# Designing a nanobody against a bacterial methyltransferase-domain protein

The target is a bacterial protein annotated as containing a ribosomal RNA adenine methylase transferase N-terminal domain.

Target sequence: MNRYETWFCGTRLWRWMTRRQVLPWVLKGSELGEHVLELGAGPGAATEELAHLAARVTSLEYDHAFAAKLGARVNGSNATAIQGDAATLPFADGTFSSAIAILMLHHLRSHELQDRAFAETWRVLRPGGVFLAFDIRDGWLHRVGHIRSTFVPVAPAGVFARLTNAGFSKVTVDIQRGGFRIRALRAREA

Starting nanobody: EVQLVESGGGLVQPGGSLRLSCTTSTSLSSINVLGWYRQAPGKQRELVASINSEDDTFYADSMKGRFTISRDNARNTVFLEMNNLTTEDTAVYYCNALRRRRRGGASDYWGQGTQVTVSS

A model of the two together, with the target as the first chain:
Amino acid sequence: MNRYETWFCGTRLWRWMTRRQVLPWVLKGSELGEHVLELGAGPGAATEELAHLAARVTSLEYDHAFAAKLGARVNGSNATAIQGDAATLPFADGTFSSAIAILMLHHLRSHELQDRAFAETWRVLRPGGVFLAFDIRDGWLHRVGHIRSTFVPVAPAGVFARLTNAGFSKVTVDIQRGGFRIRALRAREA
Amino acid sequence: EVQLVESGGGLVQPGGSLRLSCTTSTSLSSINVLGWYRQAPGKQRELVASINSEDDTFYADSMKGRFTISRDNARNTVFLEMNNLTTEDTAVYYCNALRRRRRGGASDYWGQGTQVTVSS
């Protein structure tokens, strides 16, 4: 995450928007269960709110410095920060009741890495577990905000097919103005 | 190899309706995602709607509530019902099939397209 995104994600406005706007929309109609994986925690705008909603939160962050800062901040709570790569998750199959990715998928350096992250997310979810995500749509304003960072757009139409191909069921992609949310299930075993 | 043949295009007045059909050369059960795209003159091809093997659907925003994608596995056919058409819906409509490859990724296949013209 570049310095502009780091500053913006740390603001009181962004934390307020995450708590009051983004998370309620992303979570609508879904239950997180007891153990949530947060993919791409960044400075942790969502992490503390998720910790109020689930018994246990594991927050994965690629950047070592962000992971260390988040770890210190959540020390002693029900959230744990782990440094790691979403395309190669350091967790066993079926570990989590849910996984959530807020504004992180477009930071994976290629569509191939994004697809690996989808497959890894499916793998680490329990049967019946839910994957939830929120991201911004490709557009000129979105591109201006990412001029100095790695940005690989996640198109809503493409993500429907890509999640289906990763093995998810009940795939839903909801578009609103500048963003979209994803809901997808790892099917229960018969 | 998947072959796709579209039909059902034509000329229609604003506010009218059309149903497009796309017949596949293989069983729909072997296809992971079926979709309809369109391309108006001078514009890029854009997604209209998609459906997967579990009947989950996705629609582009401008098509929501007006267009319905569905499929008939027995006839190897995917449909697009288009209602309340406007002149902005004038385009060539293409059927698309995505099949997961065993080694990862997907192969995509396209039909030749069918013209839809919305005009007074």

The target site spans helical residues (Pro156, Ala157, Phe160, Ala161, Thr164, Asn165), strand residues (Thr172, Val173, Ile175) and loop residues (Arg137, Ser169, Lys170, Val171). Numbering is sequential along each chain, without an antibody scheme. The nanobody has 120 residues, so every higher number belongs to the target.

All structures and outcomes here are computed predictions, with nothing measured experimentally. Each variant is made from the running best, initially the starting nanobody, and compared with it.

## Variant 1

Problem: In CDR2, Phe58 packs against target Pro156, Ala157, Phe160, Val173 and Ile175, while Tyr59 makes no steady contact. CDR3's Leu98 grazes Ala161. Would p.Phe58Ile + p.Tyr59His + p.Leu98Thr hurt binding?

Solution: Yes, it is predicted to hurt greatly, and no reliable pose emerges. Isoleucine may cover this broad hydrophobic patch less well than a flat ring. The starting design stays.

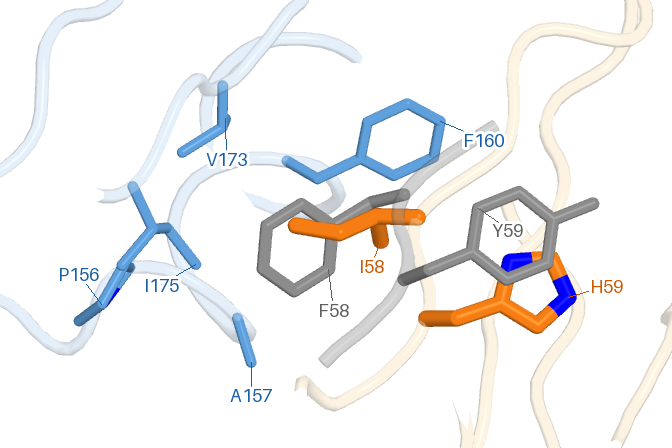
Edits p.Phe58Ile + p.Tyr59His beside target Pro156, Ala157, Phe160, Val173 and Ile175, with old side chains gray, new ones orange and target residues blue. In every panel, a dashed line is a polar contact in that particular model; the description keeps to bonds found in a majority of the models.

## Variant 2

Problem: With Phe58 on that patch, Tyr59 lacking steady contact and Leu98 grazing Ala161, is p.Phe58Tyr + p.Tyr59Asp + p.Leu98Phe favourable?

Solution: No, it is predicted to be strongly unfavourable, with no dependable pose. Tyrosine's hydroxyl may suit the nonpolar patch poorly, though either companion edit could be responsible. The starting design stays.

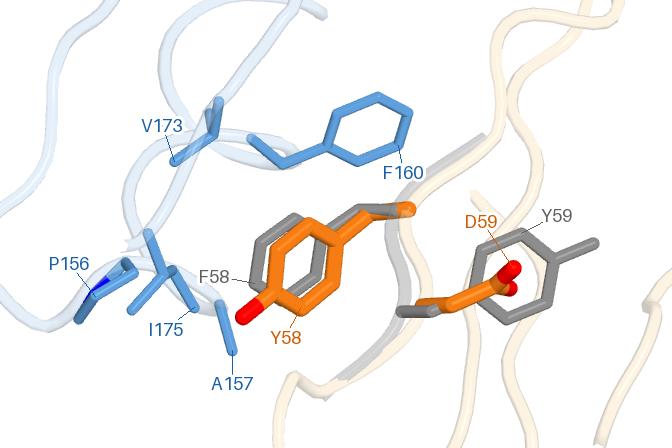
Edits p.Phe58Tyr + p.Tyr59Asp laid onto the earlier pose, near target Pro156, Ala157, Phe160, Val173 and Ile175.

## Variant 3

Problem: CDR1's Ser30 has no steady contact, CDR2's Ser50 touches target Phe160, and CDR3's Arg100 packs against Asn165 and hydrogen-bonds to its backbone. Claim: p.Ser30Arg + p.Ser50Met + p.Arg100Lys leaves binding about equal. True or false?

Solution: False; the variant is predicted to bind better. Met50 reaches Ala157 as well as Phe160, so its longer nonpolar chain plausibly helps. Lys100 keeps the hydrogen bond but not the packing, and Arg30 finds no steady partner. Elsewhere, Asp56 gains packing on Val171 and Asp61 loses Ile175. All three edits carry forward.

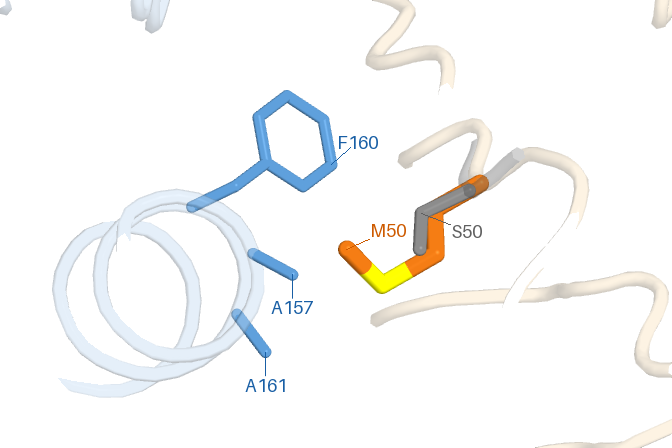
Edit p.Ser50Met beside target Ala157, Phe160 and Ala161.

## Variant 4

Problem: CDR1's Val33 packs against target Ala161 and Thr164. CDR2's Glu54 touches Ser169 and hydrogen-bonds to Lys170's backbone, and Leu98 grazes Ala161. Is p.Val33Thr + p.Glu54Asp + p.Leu98Ile a tighter or looser binder than the running best?

Solution: Tighter, by prediction. Thr33 trades Thr164 for Phe160, Asp54 keeps the same contacts with a shorter chain, and Ile98 brushes Ala161 and Asn165. These conservative edits may refine the fit, but none is isolated. All carry forward.

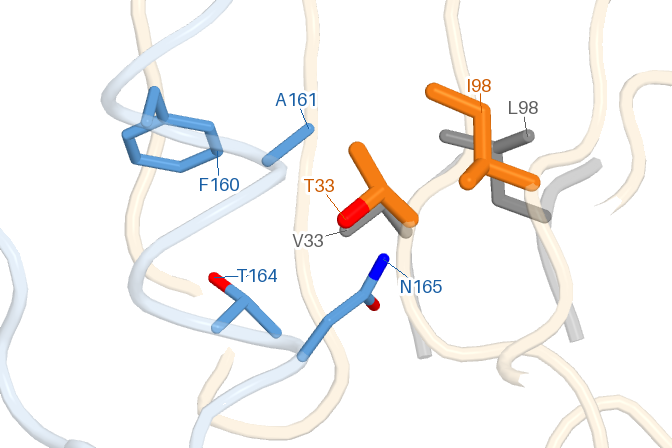
Edits p.Val33Thr + p.Leu98Ile beside target Phe160, Ala161, Thr164 and Asn165.

## Variant 5

Problem: Thr33 rests on target Phe160 and Ala161. CDR2's Asn52 touches Phe160 and Thr164, hydrogen-bonding to the latter, and CDR3's Ala106 grazes Asn165. Is p.Thr33Trp + p.Asn52His + p.Ala106Val an upgrade or a downgrade?

Solution: A large predicted downgrade, without a trustworthy pose. Every edit adds bulk, and rings at 33 and 52 may crowd the target helix. The running best stands.

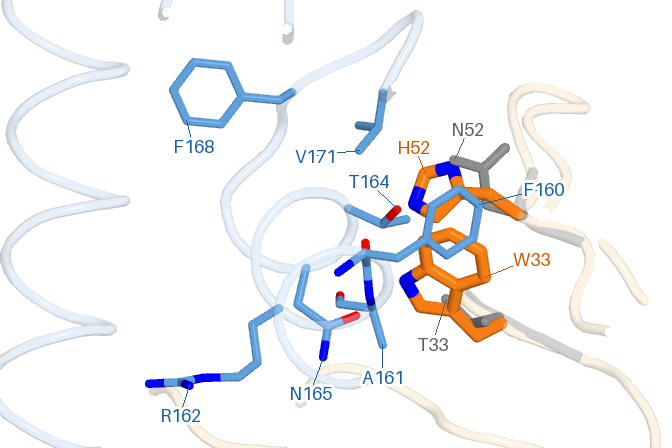
Edits p.Thr33Trp + p.Asn52His laid onto the earlier pose, near target Phe160, Ala161, Thr164 and Asn165.

## Variant 6

Problem: Asp54 hydrogen-bonds to target Lys170's backbone, Phe58 covers the hydrophobic patch, and Lys100 contacts Asn165. Would p.Asp54Leu + p.Phe58Pro + p.Lys100Gln hurt binding?

Solution: Yes, severe harm is predicted, and the pose becomes uncertain. Leucine's side chain cannot hydrogen-bond, while proline removes the aromatic ring and may distort the nanobody's strand. Nothing carries forward.

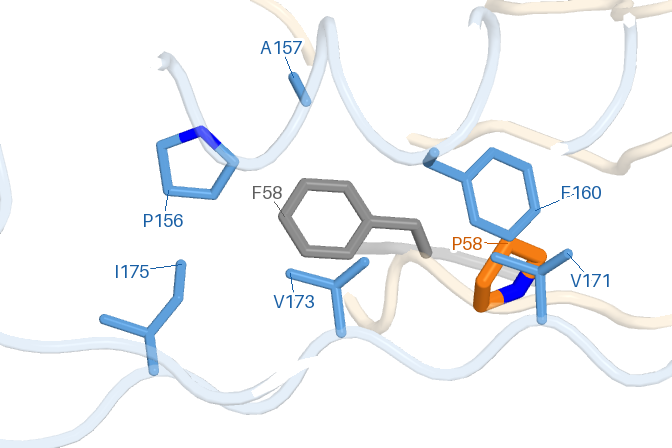
Edit p.Phe58Pro laid onto the earlier pose, near target Pro156, Ala157, Phe160, Val173 and Ile175.

## Variant 7

Problem: CDR1's Ser29 and CDR3's Gly104 and Gly105 make no steady target contact. Is p.Ser29Leu + p.Gly104Leu + p.Gly105Pro favourable?

Solution: Yes, it is predicted to be favourable. The new residues also lack steady contacts, and Lys100 loses its hydrogen bond to Asn165, so contacts do not explain the gain. Replacing glycines might stiffen CDR3 usefully. All three edits carry forward.

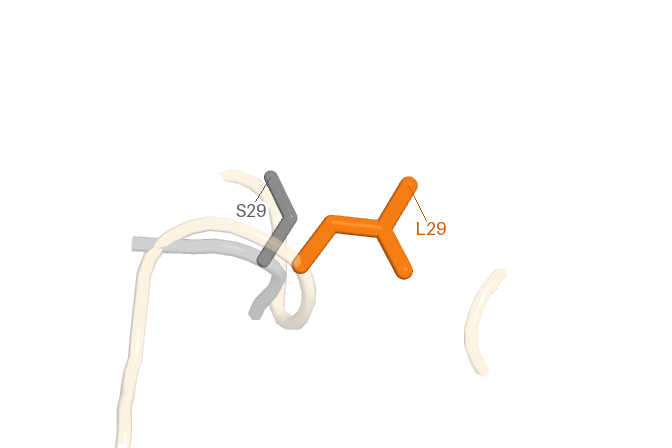
Edit p.Ser29Leu, with no target residue close enough to draw.

## Variant 8

Problem: CDR1's Asn32 grazes target Thr164 and Asn165, Asn52 touches Phe160 and hydrogen-bonds to Thr164, and Lys100 packs against Asn165. Claim: p.Asn32Trp + p.Asn52Asp + p.Lys100Arg leaves binding about equal. True or false?

Solution: False; predicted binding is far worse, with no convincing pose. Tryptophan may be too large, or a charge beside Phe160 costly to bury. The running best stands.

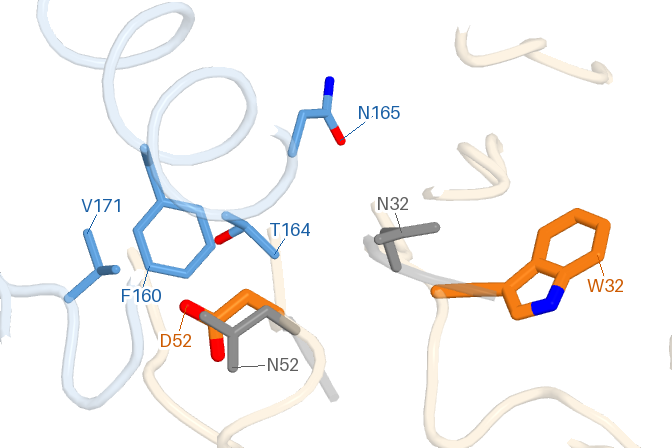
Edits p.Asn52Asp + p.Asn32Trp laid onto the earlier pose, near target Phe160, Thr164, Asn165 and Val171.

## Variant 9

Problem: CDR2's Asp56 packs against target Phe160, Lys170 and Val171, hydrogen-bonding to the backbone of the latter two. Lys100 touches Asn165, which Ala106 grazes. Is p.Asp56Glu + p.Lys100Arg + p.Ala106Pro a tighter or looser binder?

Solution: Much looser, by prediction. Arg100 hydrogen-bonds to Asn165's backbone and Pro106 packs against that residue, but Glu56 retains only packing on Phe160 and Lys170. The longer acid may surrender its hydrogen bonds without offering anything in return. Nothing carries forward.

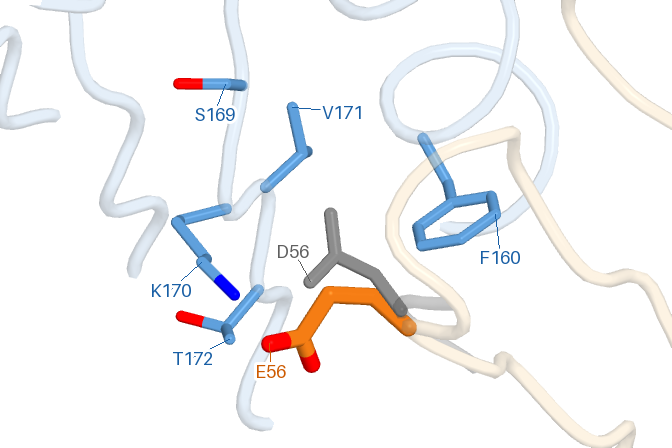
Edit p.Asp56Glu beside target Phe160, Lys170, Val171 and Thr172.

## Variant 10

Problem: Arg30 has no steady contact, Met50 packs against target Ala157 and Phe160, and Ala106 grazes Asn165. Is p.Arg30Ser + p.Met50Ser + p.Ala106Pro an upgrade or a downgrade?

Solution: A predicted downgrade. Ser50 keeps Phe160 but loses Ala157, while contacts at 30 and 106 are unchanged. This supports a role for methionine's reach, without excluding the other edits. The running best stands.

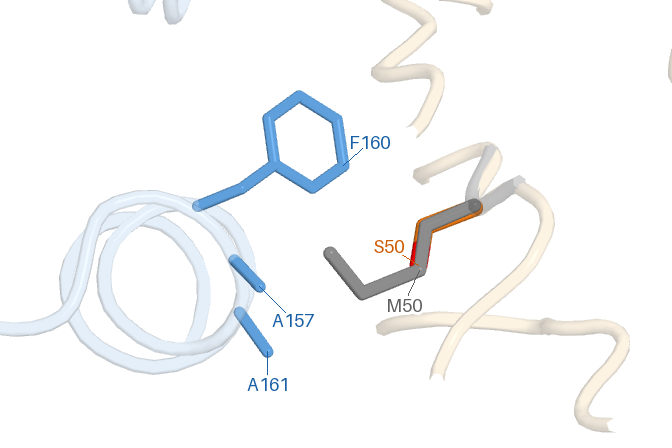
Edit p.Met50Ser beside target Ala157, Phe160 and Ala161.

## Variant 11

Problem: Asp56 hydrogen-bonds to the backbone of target Lys170 and Val171, Phe58 covers the hydrophobic patch, and Ile98 brushes Ala161 and Asn165. Would p.Asp56Ser + p.Phe58Ile + p.Ile98Val hurt binding?

Solution: Yes, it is predicted to hurt badly, leaving no reliable pose. All three side chains shrink, probably thinning the packing, particularly around Phe160. Nothing carries forward.

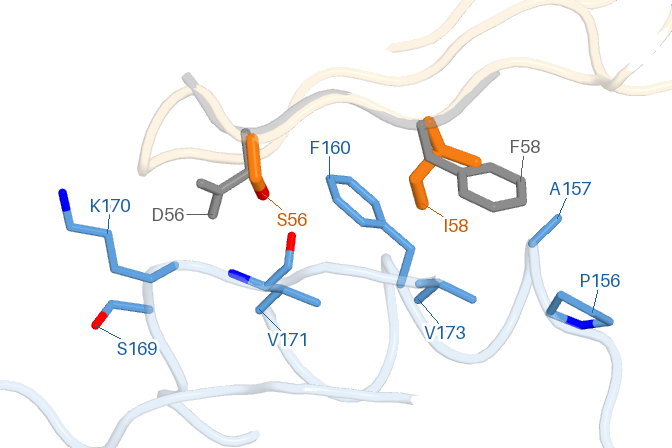
Edits p.Phe58Ile + p.Asp56Ser laid onto the earlier pose, near target Ala157, Phe160, Lys170, Val171 and Val173.

## Variant 12

Problem: CDR2's Ile51 and Thr57 graze target Phe160, while Asn52 packs against it and hydrogen-bonds to Thr164. Is p.Ile51Phe + p.Asn52Phe + p.Thr57Ile favourable?

Solution: No, the prediction is strongly unfavourable, and the pose is unresolved. A ring at 52 may collide with the target helix, and Phe51 could disturb the nanobody's own packing. The running best stands.

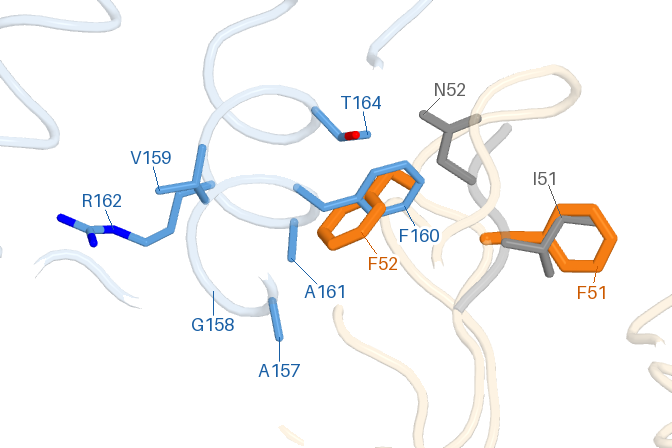
Edits p.Asn52Phe + p.Ile51Phe laid onto the earlier pose, near target Ala157, Phe160, Ala161 and Thr164.

## Variant 13

Problem: Asn32 grazes target Thr164 and Asn165, Asp56 hydrogen-bonds to the backbone of Lys170 and Val171, and Thr57 brushes Phe160. Claim: p.Asn32Phe + p.Asp56Glu + p.Thr57Leu leaves binding about equal. True or false?

Solution: False; the variant is predicted to bind far worse and lacks a dependable pose. Glutamate at 56 and an aromatic at 32 each featured in an earlier setback, so either may contribute. Nothing carries forward.

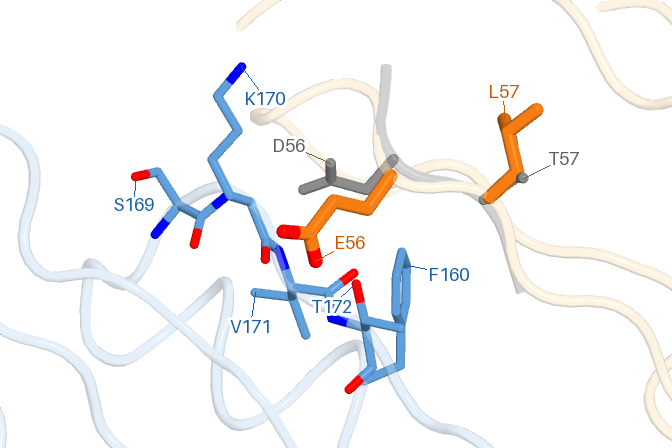
Edits p.Asp56Glu + p.Thr57Leu laid onto the earlier pose, near target Phe160, Lys170, Val171 and Thr172.

## Variant 14

Problem: CDR2's Ser53 and CDR3's Ser107 have no steady contact. Asp56 touches target Phe160 and hydrogen-bonds to the backbone of Lys170 and Val171. Is p.Ser53Lys + p.Asp56Tyr + p.Ser107Lys a tighter or looser binder?

Solution: Tighter, by prediction. Tyr56 gives up the hydrogen bonds and packs against Phe160, Lys170 and Thr172, while neither new lysine makes steady contact. Thr33 loses Ala161, and Asn52 loses Thr164 entirely. The broad ring may repay these losses, though the added positive charge could also matter. All three edits carry forward.

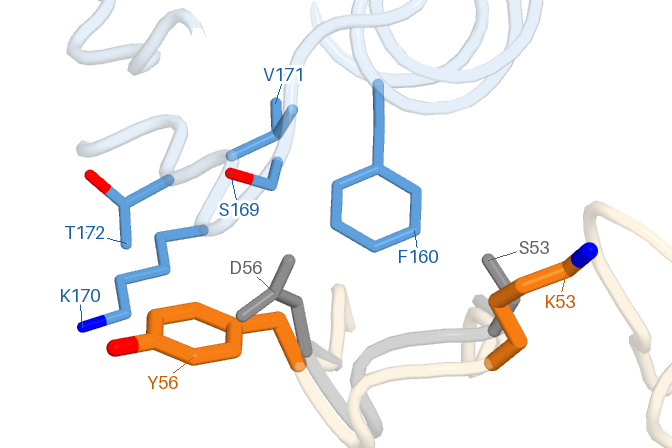
Edits p.Asp56Tyr + p.Ser53Lys beside target Phe160, Lys170, Val171 and Thr172.

## Variant 15

Problem: Tyr56 packs against target Phe160, Lys170 and Thr172, Phe58 covers the hydrophobic patch, and Ala106 grazes Asn165. Is p.Tyr56Asp + p.Phe58Tyr + p.Ala106Pro an upgrade or a downgrade?

Solution: A large predicted downgrade. Asp56 recovers its backbone hydrogen bonds but loses Thr172, Tyr58 keeps phenylalanine's contacts, and Pro106 packs against Asn165. Asn52 and Lys53 gain contact with Thr164, while Asp54 loses its hydrogen bond. Contacts alone do not explain the drop; the lost ring, added hydroxyl or proline could each contribute. The running best stands.

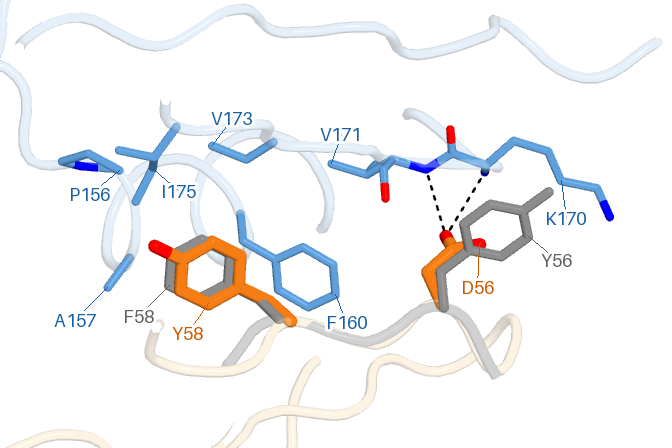
Edits p.Phe58Tyr + p.Tyr56Asp beside target Pro156, Phe160, Lys170, Val173 and Ile175.

## The final design

Variant 14 is the overall best, combining the edits of variants 3, 4, 7 and 14. It is predicted to bind far better than the start, with a confidently modelled interface.

Final sequence: EVQLVESGGGLVQPGGSLRLSCTTSTSLLRINTLGWYRQAPGKQRELVAMINKDDYTFYADSMKGRFTISRDNARNTVFLEMNNLTTEDTAVYYCNAIRKRRRLPAKDYWGQGTQVTVSS

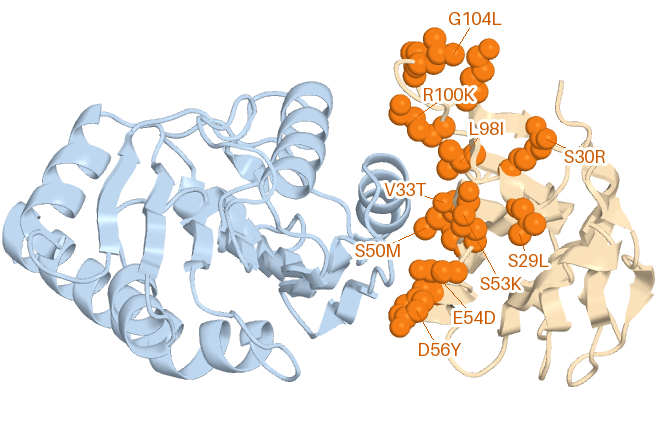
The final complex, with the target pale blue, the binder pale orange and side chains differing from the start as orange spheres.

## What this target wants

The predictions favor surrounding target Phe160 with the binder's Thr33, Met50, Asn52, Tyr56 and Phe58. They favor phenylalanine at 58 for the hydrophobic patch, a long nonpolar chain at 50 reaching Ala157, and compact residues at 33 and 52. At 56, tyrosine's packing appears able to replace aspartate's hydrogen bonds.

Around this centre, Asp54 hydrogen-bonds to target Lys170's backbone and Lys100 packs against Asn165. In the framework, Leu47 touches Ala157 and Asp61 forms a salt bridge with Arg137.

The predictions discourage replacing Phe58 or Asn52, placing large aromatics at 32 or 33, and using glutamate or serine at 56 or proline at 106. Because every variant combines edits, these preferences remain inferences.